Target, a putative PIN-family toxin component of a Kroppenstedtia eburnea toxin-antitoxin system: MSENQFRVLVDTSALISAMLFRGESRKFLETILEKHRLVLSTFIISETSRVVAKKFPDQLGFWDRQLSQMSFELVYTPEDFSQLDLPQIRDENDLPILASAVISQPDLIVTGDKDFKSPEIQEYFAIYTPGEFLRFFESEE

Starting binder, a nanobody (VHH): QVQLVESGGGLVQAEGSLRLSCLVSGDTSGNGIYGWYRQAPGKQREFVARIVSVYSKRYADSVRGRFTISKDNSKKTLYLQMGSLQPEDTAVYYCRLLDEGDYWGQGTQVTVSS

Predicted complex (target, then binder):
């Protein structure tokens, strides 16, 4: 793995936005797929698929096809992560994403969720919004 | 304006240790990729180590197991702990920060005598 290739974990809402919609949110995912290594966990895949099936059912076939065509590193998130030493996070609904990050140990996490930008979490992980990711990594040579 | 200043270089005997420091001043985003590079006389600059976070460290094969990169965000300082030094580690060592810009320090000389 080259010094400029990063393993990038993408949270559920950022992944859905990038895959189903156009514009800036799509561009960050394309950069990861072209120049870096996308990391997804089993929780992220199942949760994104569940949300798409519920909120965007007409796009579920498209979602499944896009996901099957992408290259990514898959990490298993256990259903019970109470034995993991997790940093504190304000919203307990973010715990499975945090567990996915602790297990996969990515170089970067892309999320729009401000709760990940706490000092406690940033001690362990580099956190970027999709916009920040593009600004920092868009023009890598 | 971001500035990087290395320190801690010097002359050391083989099998010895040194700790390099890189003080970062100016406005940074709080994110960033910090690294150490080195350049021996007559050679191209080469990668030594980089750190993004506690969980994201990478080393050149030639230094793995002997060198440790770390940072202290409260002191705005990047470190390179070098152990089991050999004459082949003799070089000018540079720190680098990639943070909305690509910043380099002036370098610090490390000389390892046999």
């Amino acid at each position: 793995m080259s010094e400029n290739q990063f393993r990038v974990l993408v949270d559920t809402s950022a992944l859905i936005s990038a895959m189903l919609f156009r514009g800036e949110s799509r561009k960050f995912l394309e950069t990861i797929l072209e120049k870096h290594r996308l990391v997804l966990s089993t929780f992220i895949i199942s949760e994104t698929s569940r949300v798409v099936a519920k909120k965007f059912p007409d796009q579920l076939g498209f979602w499944d096809r896009q996901l099957s065509q992408m290259s990514f590193e898959l990490v298993y998130t256990p259903e019970d992560f109470s034995q993991l030493d997790l940093p504190q996070i304000r919203d307990e609904n973010d715990l499975p994403i945090l567990a996915s990050a602790v297990i996969s140990q990515p170089d970067l996490i892309v999320t729009g969720d401000k709760d990940f930008k706490s000092p406690e979490i940033q001690e362990y992980f580099a956190i970027y919004t999709p916009g920040e990711f593009l600004r920092f990594f868009e023009s890598e040579e | 304006q971001v500035q990087l200043v290395e320190s801690g270089g010097g002359l050391v005997q083989a099998e010895g240790s040194l700790r390099l420091s890189c003080l970062v001043s100016g406005d940074t985003s709080g994110n960033g990729i910090y690294g150490w590079y080195r350049q021996a006389p007559g050679k191209q600059r080469e990668f030594v180590a980089r750190i993004v976070s506690v969980y994201s460290k990478r080393y050149a094969d030639s230094v793995r197991g002997r060198f440790t990169i770390s940072k202290d965000n409260s002191k705005k300082t990047l470190y390179l702990q070098m152990g089991s030094l050999q004459p082949e580690d003799t070089a000018v060592y540079y720190c680098r920060l990639l943070d909305e810009g690509d910043y380099w320090g002036q370098g610090t000389q490390v000389t390892v005598s046999s």

Residues are numbered sequentially along each chain, without an antibody numbering scheme. Every structure and binding effect described here is computed, and none is measured.

The site combines the target's N-terminal loop, loops around Asp107 and Phe125, and helical residues near the C-terminus. In the starting binder, CDR2 faces target Asp107, Tyr124 and Phe125, while framework Phe47 lies against target Glu3. CDR1 reaches target Tyr128 and Phe137, and Glu100 of CDR3 forms a salt bridge with target Arg135. Each step modifies the parent sequence, meaning the best design so far.

## Step 1: positions 53 and 56

The p.Ser53Val/p.Ser56His variant's predicted affinity is far lower than that of the parent sequence. In the parent, CDR2 Ser53 hydrogen-bonds to the backbone of target Tyr124 and touches Phe125, while binder Ser56 hydrogen-bonds to target Asp107. The variant yields no reliable model of the complex. Replacing small hydroxyl side chains with bulkier ones may crowd the loop, but the swaps cannot be judged separately. Both are discarded.

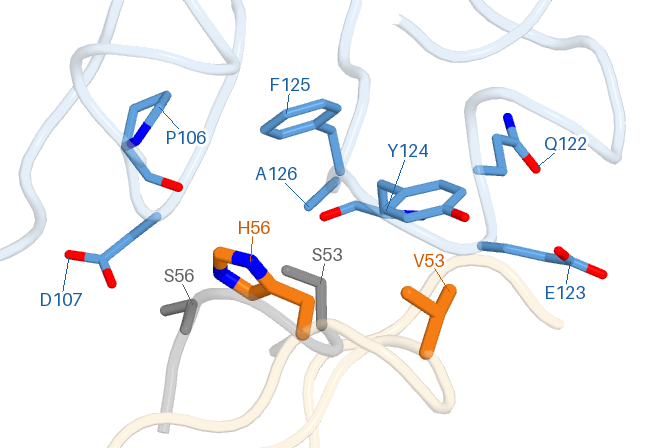
The p.Ser53Val/p.Ser56His swaps near target Asp107, Tyr124 and Phe125, with old side chains in gray, new ones in orange and target residues in blue. Here and below, any dashes link polar atoms that lie close in one sampled model; some don't hold up in repeat predictions, and the text doesn't count them.

## Step 2: position 31

Against the parent sequence, p.Asn31Leu is predicted to win on binding. CDR1 Asn31 hydrogen-bonds to the backbone of target Ile127 and rests against Tyr128. Leucine gives up that bond but makes one through its own backbone to target Tyr128, and its side chain lies against Tyr128, Glu132 and Phe136. A nonpolar side chain plausibly suits these aromatic neighbours better than an amide does. The swap is carried forward.

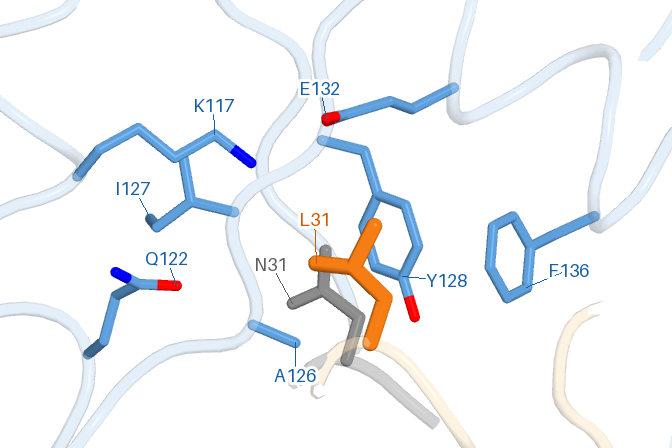
The p.Asn31Leu swap beside target Ile127, Tyr128, Glu132 and Phe136.

## Step 3: positions 29 and 58

For p.Ser29Glu/p.Arg58Trp, the prediction is a large loss in affinity. CDR1 Ser29 only grazes target Phe136, whereas CDR2 Arg58 contacts target Met1 and forms a salt bridge with Asp107. No dependable binding arrangement emerges for the variant. Tryptophan cannot supply the charge pairing, which is a plausible cause, although the added glutamate may also contribute. Neither swap is kept.

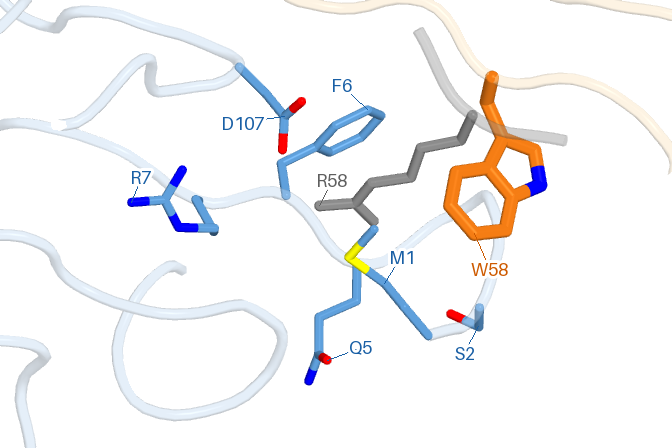
The p.Arg58Trp swap near target Met1, Gln5, Phe6 and Asp107.

## Step 4: position 55

The p.Tyr55Gln variant's modelled grip on the target is looser than before. CDR2 Tyr55 lies against target Gln105, Tyr124 and Phe125, and glutamine retains only the contact with Tyr124. A flexible amide probably covers this partly aromatic surface less well than a flat ring. Tyrosine stays.

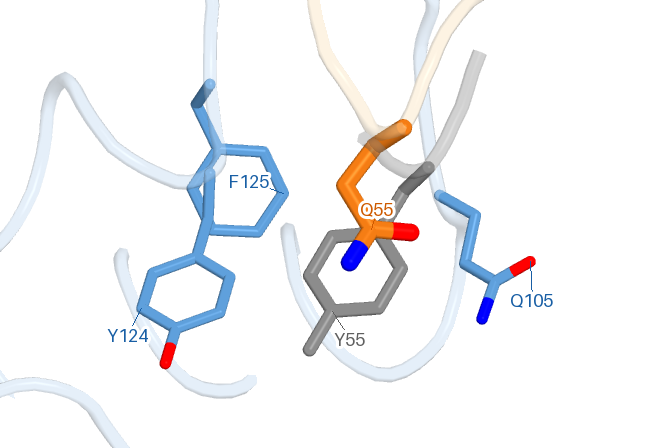
The p.Tyr55Gln swap with target Gln105, Tyr124 and Phe125.

## Step 5: position 55

Compared with the parent sequence, p.Tyr55His has a much lower computed affinity. Histidine keeps tyrosine's contacts with target Gln105 and Tyr124 but misses Phe125, and neighbouring binder Ser56 no longer packs against target Asp107. The smaller, more polar ring appears to be a poor substitute, though the contacts do not fully explain the size of the drop. The swap is rejected.

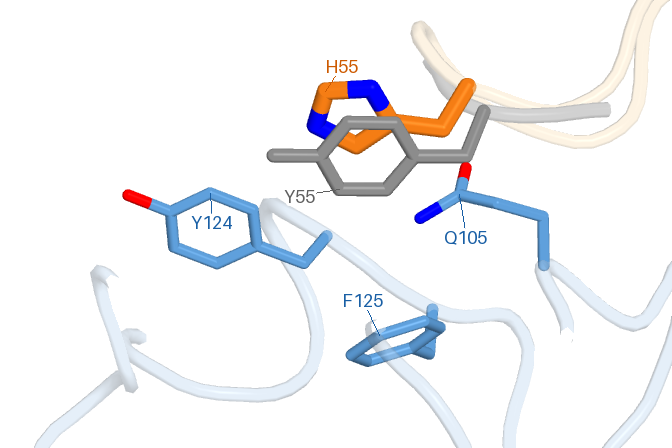
The p.Tyr55His swap with target Gln105, Tyr124 and Phe125.

## Step 6: positions 29 and 58

Against the parent sequence, p.Ser29Pro/p.Arg58Gln is expected to lose heavily on binding. The complex cannot be modelled with confidence. Glutamine lacks the charge with which binder Arg58 pairs with target Asp107, and proline could distort CDR1, even though Ser29 hardly meets the target. As in step 3, the result suggests a need for Arg58 without isolating it. The parent is unchanged.

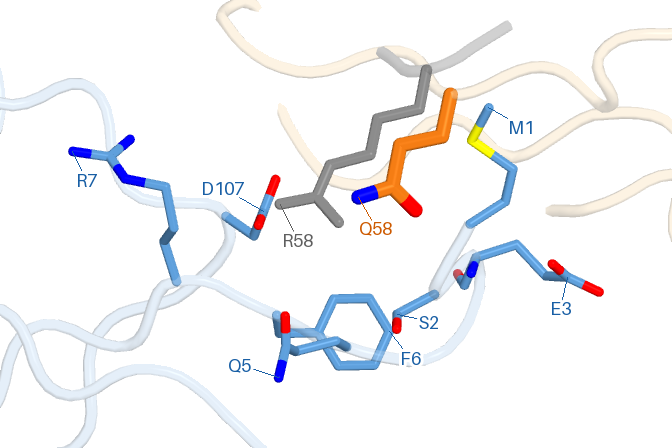
The p.Arg58Gln swap near target Met1, Glu3, Phe6 and Asp107.

## Step 7: position 50

The computed result for p.Arg50Tyr is a steep loss in affinity. CDR2 Arg50 hydrogen-bonds to the backbone of target Glu3, touches Phe6 and forms a salt bridge with Asp107. Tyrosine keeps only the Phe6 contact, and binder Phe47 also loses contact with target Glu3. A rigid, neutral ring seems less able than a flexible cation to hold the target's acidic N-terminal loop. The swap is dropped.

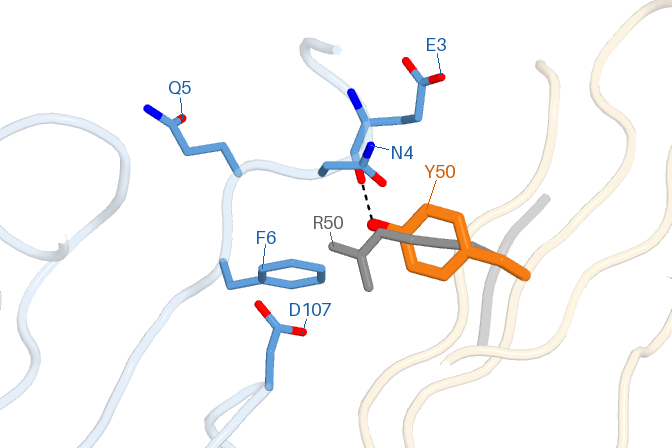
The p.Arg50Tyr swap near target Glu3, Phe6 and Asp107.

## Step 8: position 31

The p.Leu31Asp variant's predicted grip on the target is far looser than before. Aspartate gains a salt bridge with target Lys117 and a hydrogen bond to Gln122, and it still touches Tyr128. However, it loses leucine's backbone hydrogen bond to Tyr128 and the packing against target Glu132 and Phe136. The new polar bonds apparently do not repay the lost nonpolar contact and the cost of removing water from a charge. Leucine is retained.

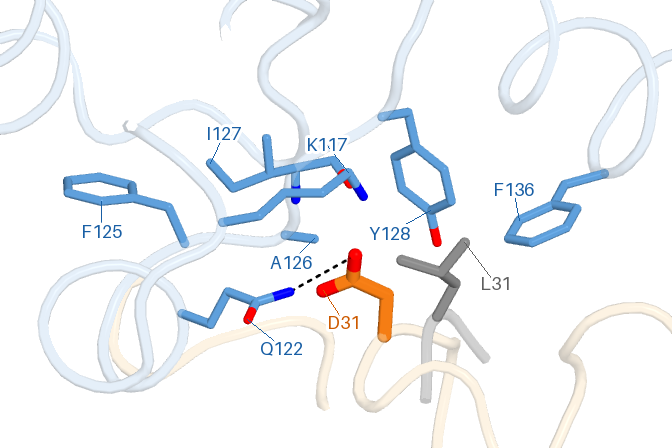
The p.Leu31Asp swap among target Lys117, Gln122, Tyr128 and Phe136.

## Step 9: positions 50 and 100

The p.Arg50Lys/p.Glu100Asp variant's modelled affinity is higher than that of the parent sequence. Lys50 keeps the hydrogen bond to the backbone of target Glu3, packs against that residue and adds a hydrogen bond to Asn4. It gives up arginine's contacts with target Phe6 and Asp107, so that salt bridge appears dispensable at this position. In CDR3, Glu100 rests on target Phe136, whereas the shorter Asp100 only brushes Arg135 and Phe136.

Elsewhere, binder Ile33 loses target Phe6, and binder Ser53 trades its hydrogen bond to target Tyr124 for contact with Ala126. Closer engagement of the N-terminal loop may explain the gain, but neither swap can be credited alone. Both are carried forward.

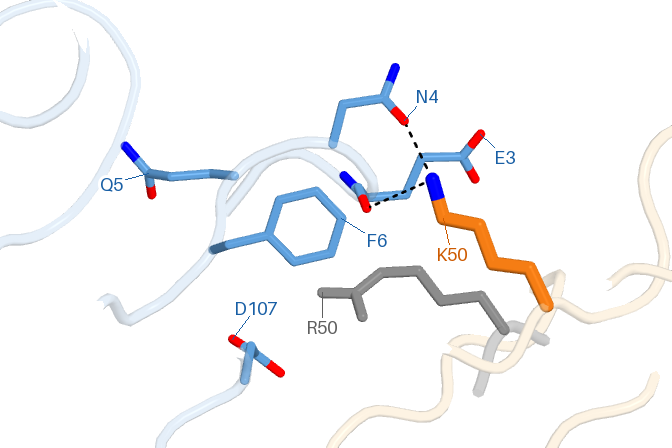
The p.Arg50Lys swap beside target Glu3, Asn4, Phe6 and Asp107.

## Step 10: positions 53 and 55

Against the parent sequence, p.Ser53Phe/p.Tyr55Gln is predicted to lose on binding by a wide margin. In the parent, binder Ser53 sits against target Phe125 and Ala126, and Tyr55 covers target Gln105, Tyr124 and Phe125. The variant has no trustworthy bound model. Glutamine alone is already unfavorable in step 4, and phenylalanine may add crowding at position 53. Both swaps are set aside.

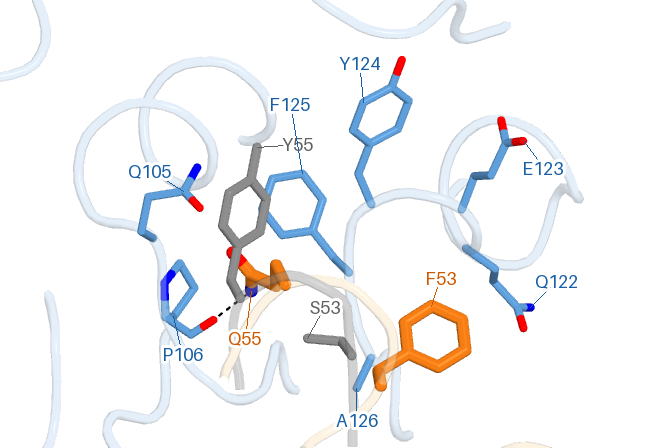
The p.Ser53Phe/p.Tyr55Gln swaps near target Gln105, Tyr124, Phe125 and Ala126.

## Step 11: position 52

For p.Val52Leu, the calculation points to a gain in affinity. CDR2 Val52 touches only target Phe6, while the longer leucine also reaches Ala126 and Phe137. Binder Ser53 leaves target Ala126 and recovers its hydrogen bond to the Tyr124 backbone. Leucine probably fills this hydrophobic patch more completely. The swap joins the parent sequence.

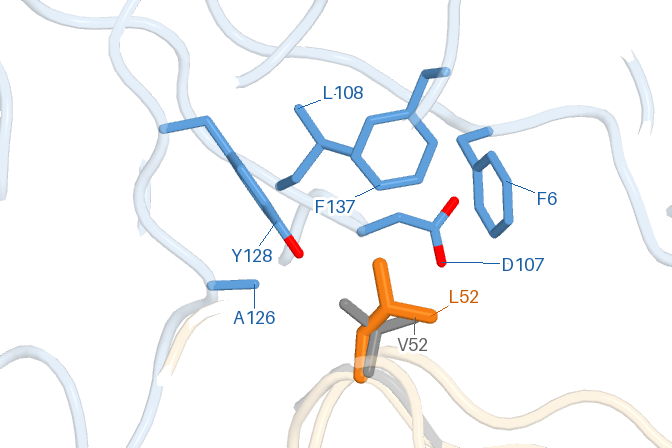
The p.Val52Leu swap among target Phe6, Ala126 and Phe137.

## Step 12: position 54

The p.Val54Ile variant's computed grip on the target is about as tight as before. Both side chains at this CDR2 position rest against target Tyr124, and the extra carbon finds no new partner. Valine is kept.

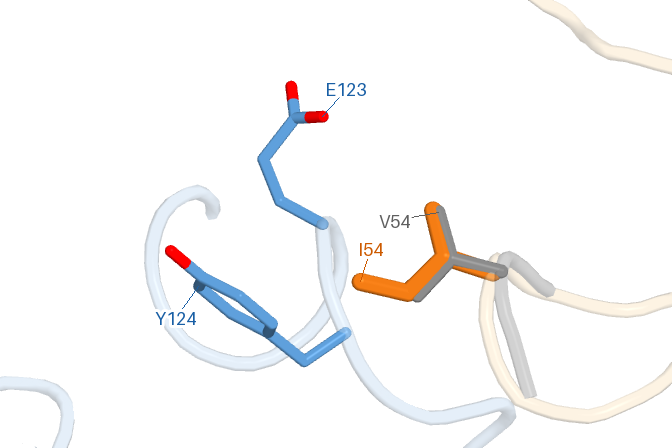
The p.Val54Ile swap beside target Glu123 and Tyr124.

## Step 13: position 53

The p.Ser53Ala variant's predicted affinity is about the same as that of the parent sequence. Alanine loses serine's hydrogen bond to target Tyr124 but packs against Tyr124, Phe125 and Ala126. Binder Val54 and Tyr55 gain backbone-to-backbone hydrogen bonds with target Glu123 and Tyr124, respectively, and Val54 also touches Glu123.

In exchange, binder Tyr55 loses target Gln105, Ser56 loses its hydrogen bond to target Asp107, and Arg58 loses contact with target Glu3. These changes seem to cancel, suggesting that the hydroxyl at position 53 is not essential. Serine remains.

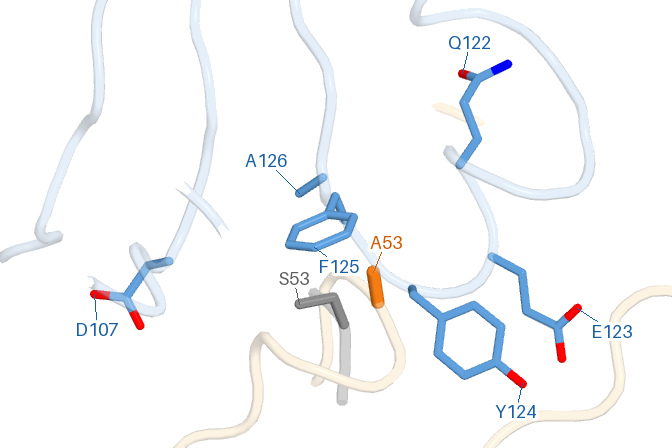
The p.Ser53Ala swap near target Glu123, Tyr124, Phe125 and Ala126.

## Step 14: position 55

Against the parent sequence, p.Tyr55Trp is expected to lose on binding. Tryptophan touches the same target residues as tyrosine, namely Gln105, Tyr124 and Phe125, so the contacts do not explain the loss. Together with the glutamine and histidine results, this suggests a preference for tyrosine's particular size and shape. The swap is not adopted.

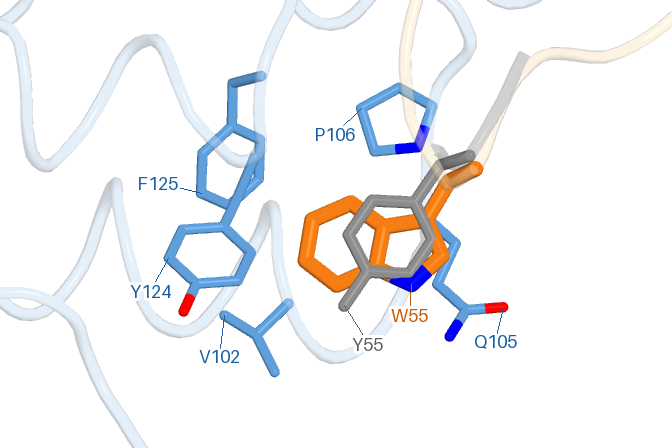
The p.Tyr55Trp swap with target Gln105, Tyr124 and Phe125.

## Step 15: positions 31 and 54

The prediction for p.Leu31His/p.Val54Asn is a large loss in affinity. In the parent, binder Leu31 lies against target Tyr128, Glu132 and Phe136, and Val54 against target Tyr124. The variant cannot be placed reliably on the target. Each swap puts a polar group where a nonpolar one meets an aromatic ring, a plausible cause that cannot be assigned to either alone. Both are discarded.

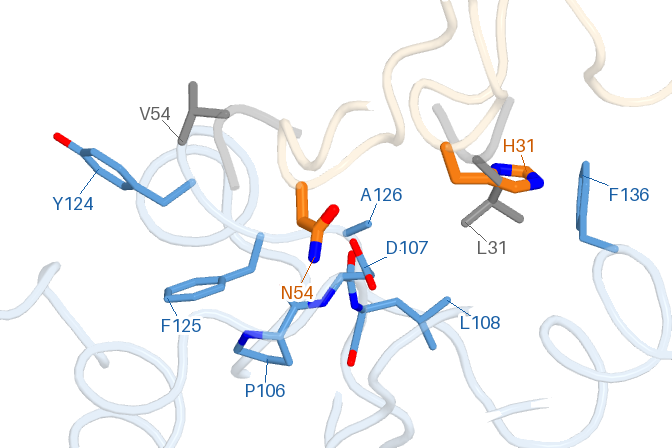
The p.Leu31His/p.Val54Asn variant laid onto the earlier design's pose, near target Tyr124, Phe125 and Phe136.

## Final design and target preferences

The best design overall is p.Asn31Leu/p.Arg50Lys/p.Val52Leu/p.Glu100Asp. Its interface is modelled with confidence, and its predicted binding is far better than that of the starting binder.

Final sequence: QVQLVESGGGLVQAEGSLRLSCLVSGDTSGLGIYGWYRQAPGKQREFVAKILSVYSKRYADSVRGRFTISKDNSKKTLYLQMGSLQPEDTAVYYCRLLDDGDYWGQGTQVTVSS

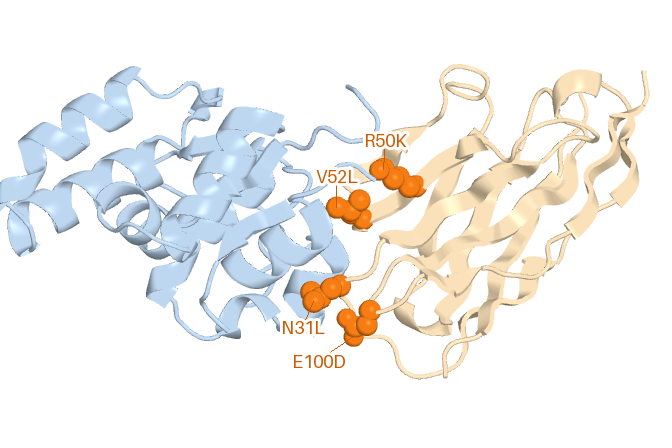
The whole final complex, with the target in pale blue, the binder in pale orange and side chains that differ from the start as orange spheres.

The predictions favor a binder that covers the target's aromatic residues with well-fitted side chains. Leucine suits position 31, against target Tyr128 and Phe136, and position 52, against target Phe6, Ala126 and Phe137. Tyrosine is the best residue tried at position 55, beside target Tyr124 and Phe125. Position 53 accepts serine or alanine, and position 54 accepts valine or isoleucine.

Polar contacts complete the final model. Binder Lys50 hydrogen-bonds to the target's N-terminal loop, Ser56 and Arg58 engage target Asp107, and Asp100 forms a salt bridge with target Arg135. The support for these particular residues comes from paired swaps and is therefore less direct.

The predictions disfavor aspartate at position 31, tyrosine at 50, and glutamine, histidine or tryptophan at 55. With less certainty, they also argue against bulkier residues at 53 and 56, a polar residue at 54, and removal of the positive charge at 58.